# A nanobody against a GIY-YIG nuclease family protein

A phenylalanine sits in a short loop between a strand and a helix of the target, a GIY-YIG nuclease family protein from Fusobacteriaceae. Its ring offers a broad nonpolar surface, while the helix carries both acidic and basic side chains. All structures and binding effects here are model predictions, and experiments might show otherwise.

Target sequence: MESNLWYVYMLRCEDNSIYTGIAKNYEKRFKEHLDGVGAKYTKSRKPVKIEKIFQCFTRSEASKLEYKIKKLTKIKKEKLIFE

Starting nanobody: DVQLVESGGGLVQAGGSLRVSCAASGRTERVYSIGWFRQAPGKEREFVAAIRLEDGGTYYADSVKGRFTISRDSAKNTVYLQMNSLKPEDTAVYYCAALQKIYRPRRSGDEPNVYWGQGTQVTVSS

Backbone model:
């Protein structure tokens, strides 16, 4: 039995910054970022790898989690990745 | 491995109430979210409600907001869905699902596990 799950993902970029986003297919979304068609941020700051993902039941849950993560300091984002 | 057992389904008249339960057992220490989905005959399975176990945050589909409440027994690995003001449209098999924490998104074989119960039938008569 399959579900339409959503993911929050955190990308490491070339400048060592962290980009956070949501997707139903985080691997496909990562390829879009690599190809320069993902987001403005990752067009100018090339992504290197996916550091972390979080699985969510809904887009709404993923969006709320994404918002919380985006407000974190760099240090707290790094702590989430380590965990 | 996590096992989920739903209970509490049944037949109820429109406007009535029903509470379904989801008991989790096994290696539950890595479970971070439990939720409910439902599937009516001939329809796709749809999300109903979920609760994050770490902070108690709750999430609802628009179709059930204000009528359904998801909650957790903090002493137990049990999650409840209280369904009030039931409508015939709420008739479905209700499935419990559990999500584990995801650490390693490196390969397709690293996909996180989603655990499903067998479902409990809820029928709302008009």
């Amino acid at each position: 039995m399959e579900s339409n799950l959503w993911y929050v993902y955190m990308l490491r970029c070339e400048d060592n910054s962290i980009y956070t986003g949501i997707a139903k297919n985080y691997e496909k979304r990562f390829k879009e970022h690599l190809d320069g068609v993902g987001a403005k941020y990752t067009k100018s700051r090339k992504p290197v790898k996916i550091e972390k993902i979080f699985q969510c039941f809904t887009r709404s849950e993923a969006s709320k989690l994404e918002y919380k993560i985006k407000k974190l300091t760099k240090i707290k984002k790094e702590k989430l990745i380590f965990e | 491995d996590v096992q989920l057992v739903e209970s509490g389904g049944g037949l109820v008249q429109a406007g009535g109430s029903l509470r379904v339960s989801c008991a989790a057992s096994g290696r539950t220490e890595r479970v971070y979210s439990i939720g409910w989905f439902r599937q009516a005959p001939g329809k796709e399975r749809e999300f109903v409600a979920a609760i994050r176990l770490e902070d108690g945050g709750t999430y609802y589909a628009d179709s059930v907001k204000g009528r359904f409440t998801i909650s957790r027994d903090s002493a137990k690995n049990t999650v409840y869905l209280q369904m009030n003001s039931l409508k015939p449209e709420d008739t479905a098999v209700y499935y419990c699902a559990a999500l584990q924490k995801i650490y390693r998104p490196r390969r397709s074989g690293d996909e996180p596990n989603v655990y499903w119960g067998q479902g409990t039938q809820v029928t709302v008569s008009s």

Numbering runs sequentially along each chain, without an antibody scheme. Every mutation was in the binder, and each design was built on and compared with the best design so far.

## The binder's three loops

The first design combined Ser33→Lys in CDR1 with Leu99→Phe in CDR3, and it was predicted to bind worse. Neither it nor the starting nanobody could be placed reliably on the target, so contacts could not explain the difference.

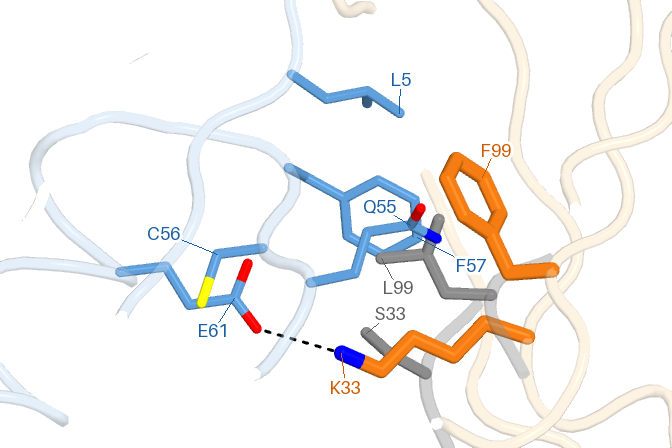
Leu99→Phe and Ser33→Lys near target Gln55, Phe57 and Glu61, with old side chains in gray, new ones in orange and target residues in blue. The close-ups each come from a single predicted structure, whose polar contacts are dashed; a bond that most other predictions lack is treated as absent in the text.

For Gly57→Asp in CDR2, the predicted verdict was favorable. A defined pose emerged, with a salt bridge from the new aspartate to Lys68 on the target helix. Glycine has no side chain, so the added negative charge plausibly helped orient the binder. Asp57 was carried forward.

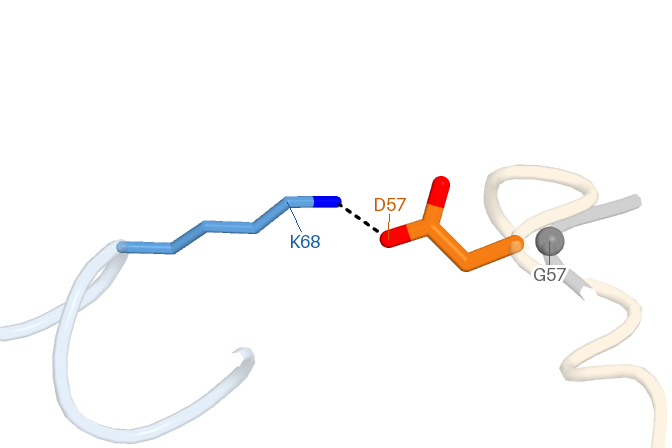
Gly57→Asp beside target Lys68.

What Ile34→Met in CDR1 and Val114→Tyr in CDR3 did, basically, was leave predicted binding as it was. Methionine, like isoleucine, only grazed target Phe57. Valine had brushed target Leu5, whereas the larger tyrosine rested against both Leu5 and Glu2. The added contact brought no evident benefit, and neither mutation was kept.

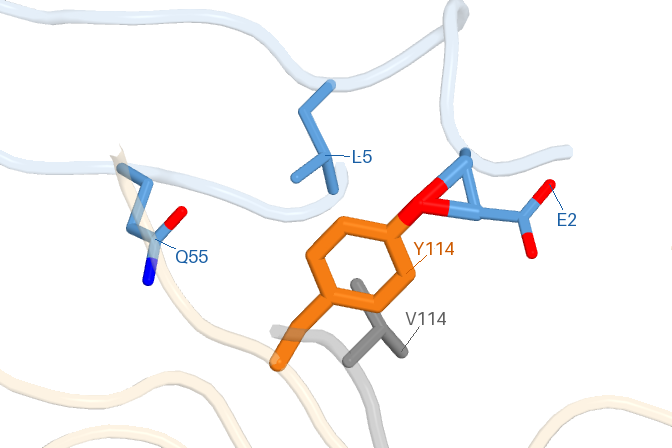
Val114→Tyr with target Glu2, Leu5 and Gln55.

## CDR3 and the target strand

The design with Ile102→Tyr and Val114→Pro, both in CDR3, was predicted to bind better. Tyrosine kept isoleucine's contact with target Ile53 but lost Gln55, while proline sat more firmly on target Leu5 than valine had. Binder Glu111 reached target Tyr26, and a backbone hydrogen bond to target Gln55 passed from binder Gln100 to Pro112. This suggested a resettled loop, though neither mutation could be credited alone. Both were kept.

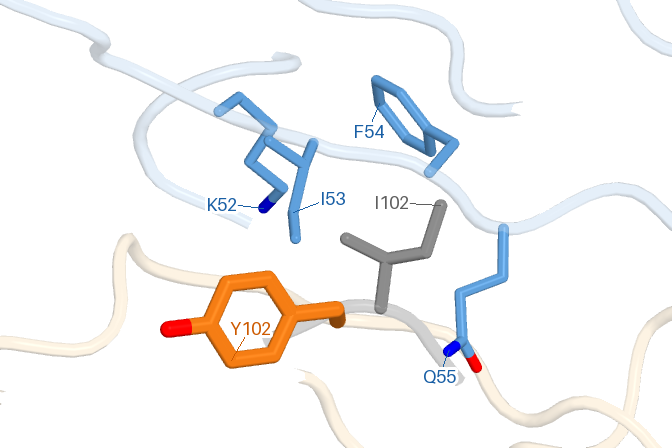
Ile102→Tyr with target Lys52, Ile53, Phe54 and Gln55.

For Arg52→Tyr in CDR2 with Glu111→Ser in CDR3, the computed verdict was unfavorable. Arginine had formed a salt bridge with target Glu61, while neutral tyrosine only skimmed Glu61, Leu65 and Lys68. Glu111 had lain against target Tyr7 and Tyr26, but the short serine scarcely reached Tyr26. Either loss could have mattered.

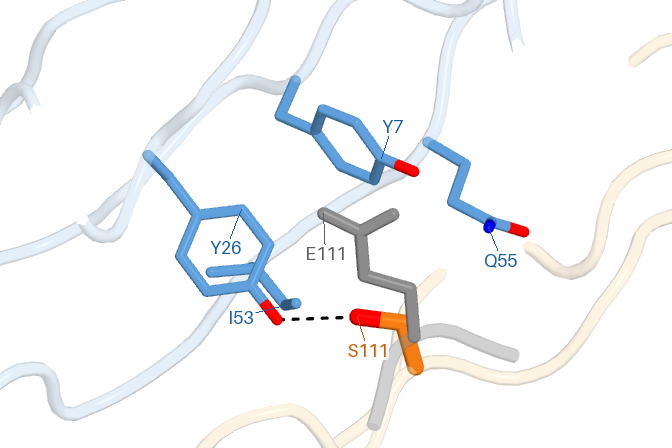
Glu111→Ser with target Tyr7 and Tyr26.

Tyr32→Lys in CDR1 with Leu99→Gly reduced predicted binding. Tyrosine had leaned on target Gln55 and hydrogen-bonded to its backbone, whereas lysine found no lasting partner. Leucine had covered target Gln55, Cys56 and Phe57, a surface that glycine could hardly reach. Binder Trp116 also left target Met1. New backbone hydrogen bonds from binder Gln100 to target Gln55 apparently did not compensate.

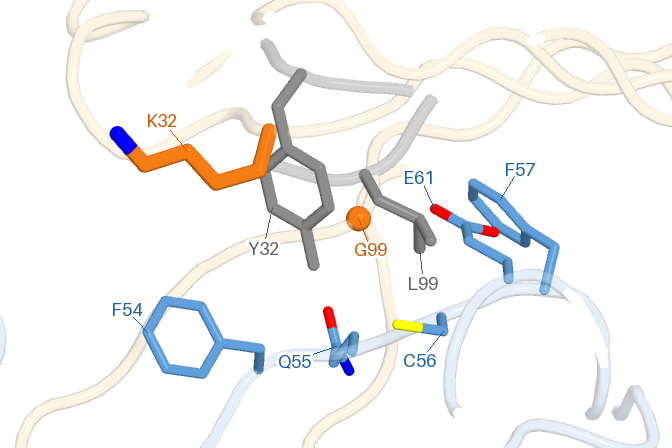
Leu99→Gly and Tyr32→Lys with target Gln55, Cys56 and Phe57.

The variant with Tyr103→Ser and Glu111→Tyr, both in CDR3, was predicted to bind about the same. Serine loosened the contact tyrosine had made with target Glu83, and Tyr111 kept target Tyr26 but lost Tyr7. A new salt bridge from binder Lys101 to target Glu83 may have offset these losses. The best design so far stood.

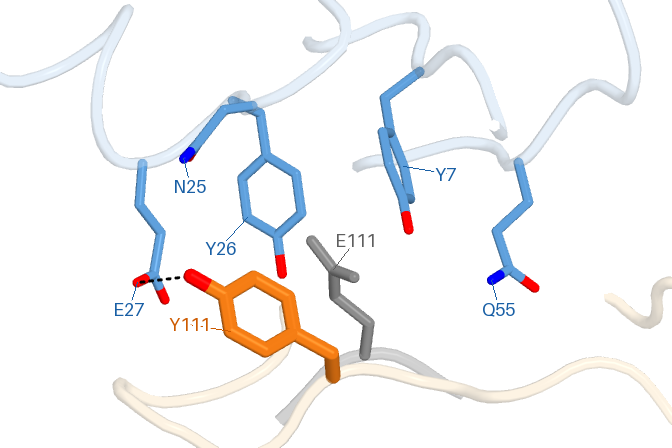
Glu111→Tyr with target Tyr7 and Tyr26.

## The target's phenylalanine loop and helix

For Asp57→Ser with Leu99→Gly, the predicted verdict was unfavorable, and the binder no longer had a dependable pose. In the best design so far, Asp57 lay in light contact with target Lys64 and Lys68, and Leu99 covered target Gln55 through Phe57. The pair removed a complementary charge and a nonpolar contact together, so their effects could not be separated.

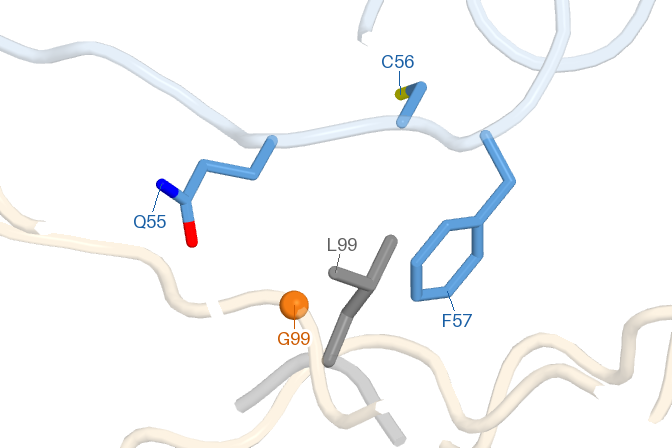
Leu99→Gly with target Gln55, Cys56 and Phe57.

Ser33→Pro with the reversion Tyr102→Ile boosted predicted binding. Proline kept serine's contact with target Phe57 but gave up its hydrogen bond to Glu61. Isoleucine held target Ile53 and regained Gln55, and binder Arg52 gained a hydrogen bond to that glutamine's backbone. Proline's rigid, nonpolar ring may have suited the aromatic surface, although the reversion could also explain the gain. Both were carried forward.

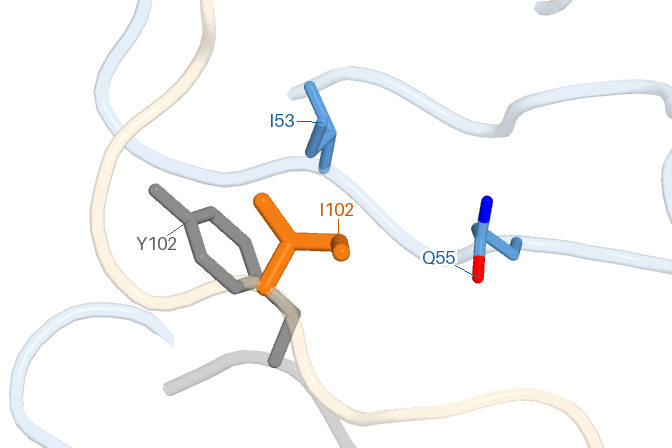
Tyr102→Ile with target Ile53 and Gln55.

Arg52→Leu, made alone, was predicted to bind far worse. Leucine still touched target Glu61 but could make neither arginine's salt bridge to it nor the hydrogen bond to the target Gln55 backbone. Binder Asp57 also switched from target Lys68 to Lys64. Together with the earlier tyrosine variant, this suggested that the position needed arginine's charge and hydrogen-bond donors more than simple bulk.

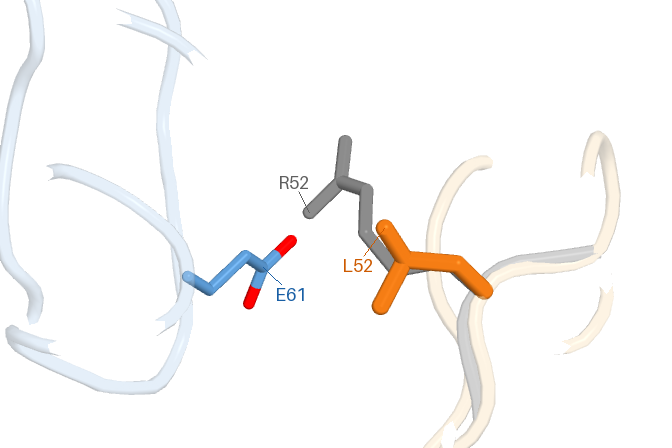
Arg52→Leu beside target Glu61, with the old binder laid onto the new pose.

## CDR3 from the target's N-terminus to its strand

For Pro114→Ile, the computed verdict was favorable. Proline had rested on target Leu5, yet isoleucine only brushed Met1, and binder Glu111 lost its contacts with target Tyr7 and Tyr26, including a hydrogen bond. The contacts did not explain the improvement. Ile114 was kept.

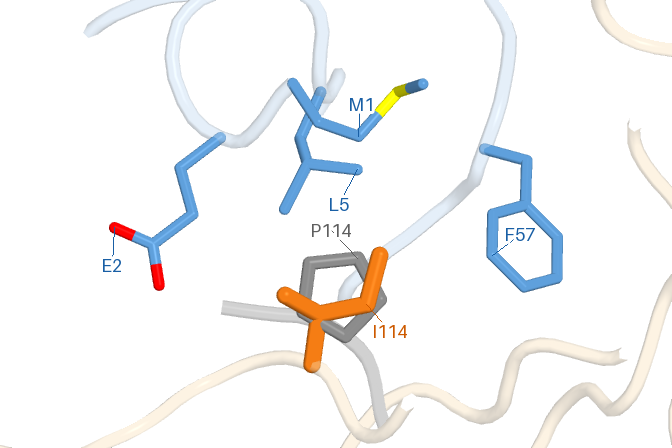
Pro114→Ile with target Met1, Glu2, Leu5 and Phe57.

Leu99→Gly with Ile102→His sharply reduced predicted binding. Glycine gave up most of leucine's contact with target Leu5, Gln55, Cys56 and Phe57. Isoleucine had sat against target Ile53 and Gln55, while the more polar histidine only grazed Lys52, Ile53 and Leu80. The pose shifted, and binder Arg52 lost its salt bridge and hydrogen bond, ending up near the like-charged target Lys68. The CDR3 side chains may therefore have helped hold CDR2 in register.

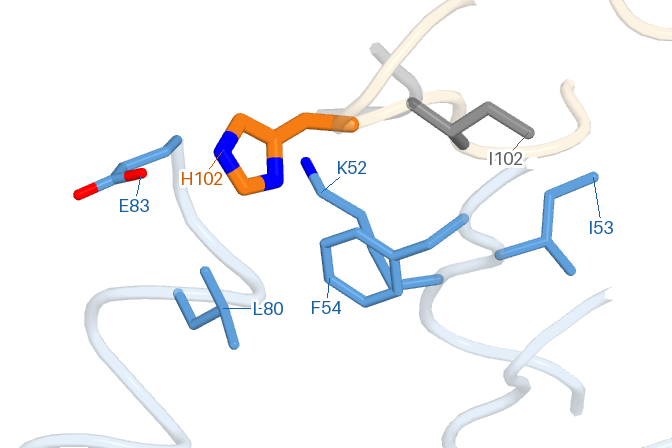
Ile102→His with target Lys52, Ile53 and Leu80, with the old binder laid onto the new pose.

The variant with Leu99→Phe and Pro105→Phe in CDR3 was predicted to bind far worse, and no reliable pose remained. Leucine had fitted between target Leu5 and Phe57, and proline had lain along target Ile50, Glu51 and Lys52. Two large rings may have crowded these surfaces, or losing proline may have loosened the loop.

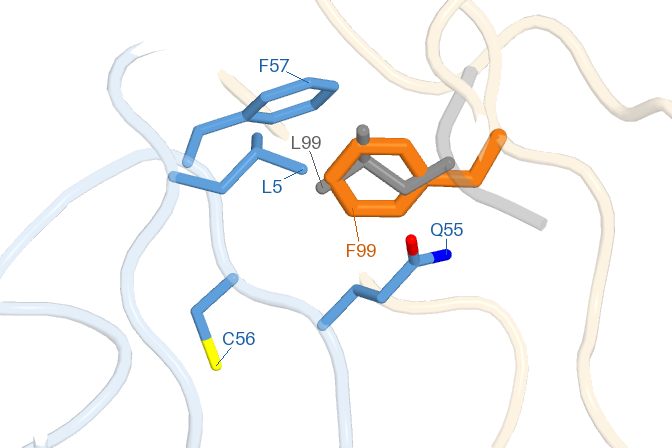
Leu99→Phe with target Leu5, Gln55, Cys56 and Phe57.

For Tyr32→Asn with Arg104→Pro in CDR3, the predicted verdict was favorable. Neither old side chain had a persistent target contact by this stage. Asparagine lightly touched target Gln55, while Pro104 settled on target Ile50, Lys52 and Ile53, taking over as binder Pro105 left the strand. Binder Ile102 also reached target Tyr7. Proline may have stiffened the loop and removed a positive charge near target Lys52, though its effect was not isolated. Both mutations were kept.

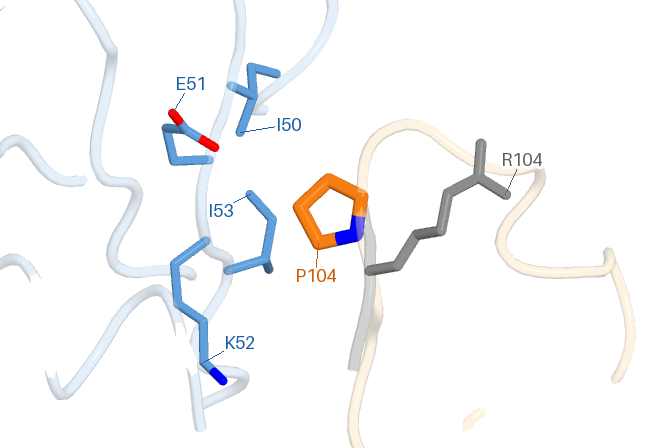
Arg104→Pro with target Ile50, Glu51, Lys52 and Ile53.

## CDR1 and the aromatic ring

Pro33→Ser with Gly35→Ala in CDR1 greatly reduced predicted binding. Serine preserved proline's contact with target Phe57, and alanine met the ring more fully than glycine had, while binder Arg52 lost target Leu65. These modest changes did not account for so large a drop. Lost rigidity or crowding by the added methyl group were possible causes.

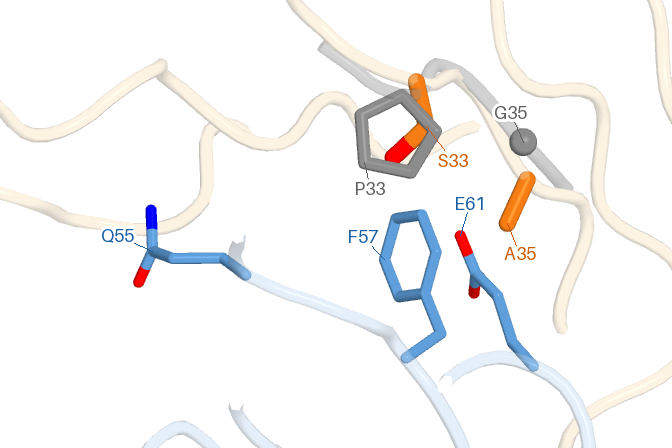
Pro33→Ser and Gly35→Ala with target Gln55, Phe57 and Glu61.

The design with Pro33→Leu and Ala97→Met in CDR3 was predicted to bind far worse. Both positions still touched target Phe57, and leucine also reached Cys56 and Glu61. However, binder Leu99 lost target Cys56, and binder Arg52 lost target Leu65. The larger side chains may have overfilled the space around the ring and displaced their neighbors.

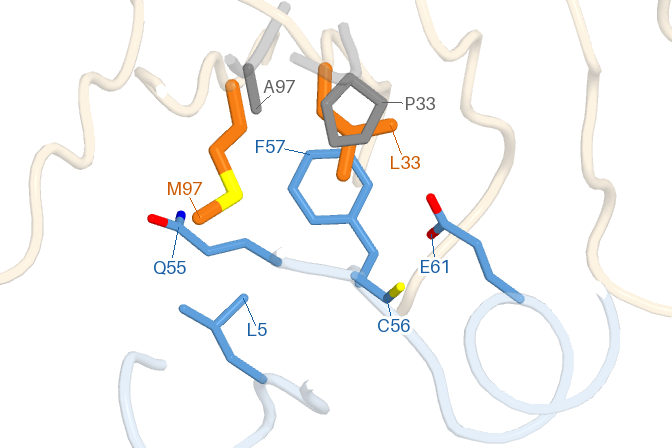
Pro33→Leu and Ala97→Met with target Cys56, Phe57 and Glu61.

For Pro33→Ser with Leu99→Gly, the computed verdict was strongly unfavorable. Proline and leucine had both flanked target Phe57, and without them the binder could not be placed with confidence. Stripping nonpolar cover from the ring was a plausible cause.

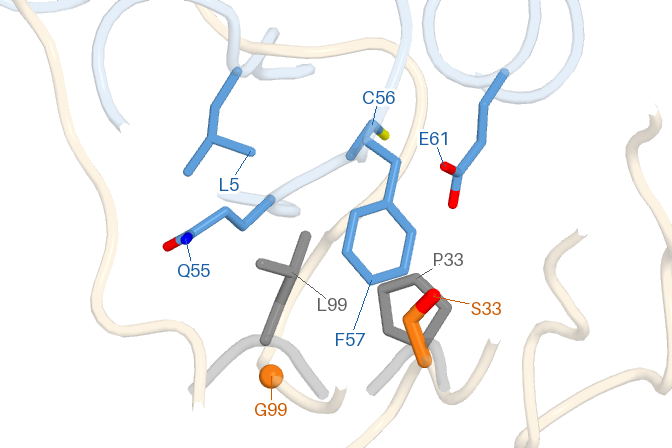
Leu99→Gly and Pro33→Ser with target Leu5, Gln55 and Phe57, with the variant laid onto the earlier design's pose.

## What this target wants from a binder

The best design overall carried Tyr32→Asn, Ser33→Pro, Gly57→Asp, Arg104→Pro and Val114→Ile. It had a confidently modelled interface and was predicted to bind far better than the start.

Final nanobody: DVQLVESGGGLVQAGGSLRVSCAASGRTERVNPIGWFRQAPGKEREFVAAIRLEDGDTYYADSVKGRFTISRDSAKNTVYLQMNSLKPEDTAVYYCAALQKIYPPRRSGDEPNIYWGQGTQVTVSS

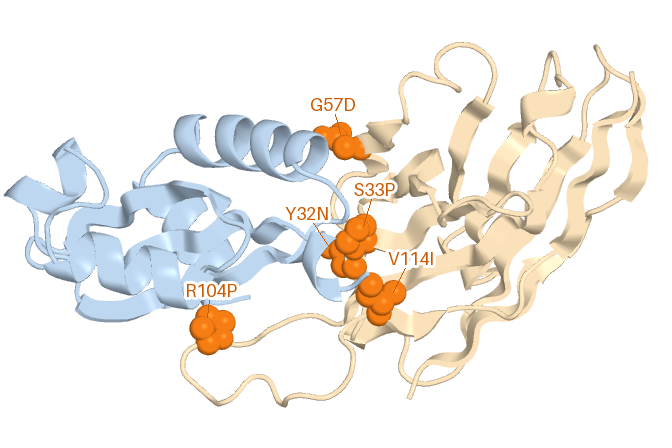
The whole final complex, with the target in pale blue, the binder in pale orange and the side chains that differ from the start as orange spheres.

The predictions favored a close-fitting nonpolar pocket around target Phe57, built from binder Pro33, Ala50, Ala97 and Leu99 with framework Phe37 and Phe47. Every design that replaced Leu99 with glycine or phenylalanine fared worse, though each carried a second mutation.

Along the target helix, they favored complementary charges: binder Arg52 for target Glu61 and the Gln55 backbone, and binder Asp57, alongside Asp55, for target Lys68. On the strand, they favored compact nonpolar side chains, with binder Ile102 and Pro104 against target Ile53. At the edge, binder Ile114 finally lay against target Glu2 and Leu5, and framework Arg45 and Trp116 against Met1.

The predictions argued against removing the charge at binder positions 52 or 57, hollowing out position 99, replacing Pro33, or adding bulk around target Phe57.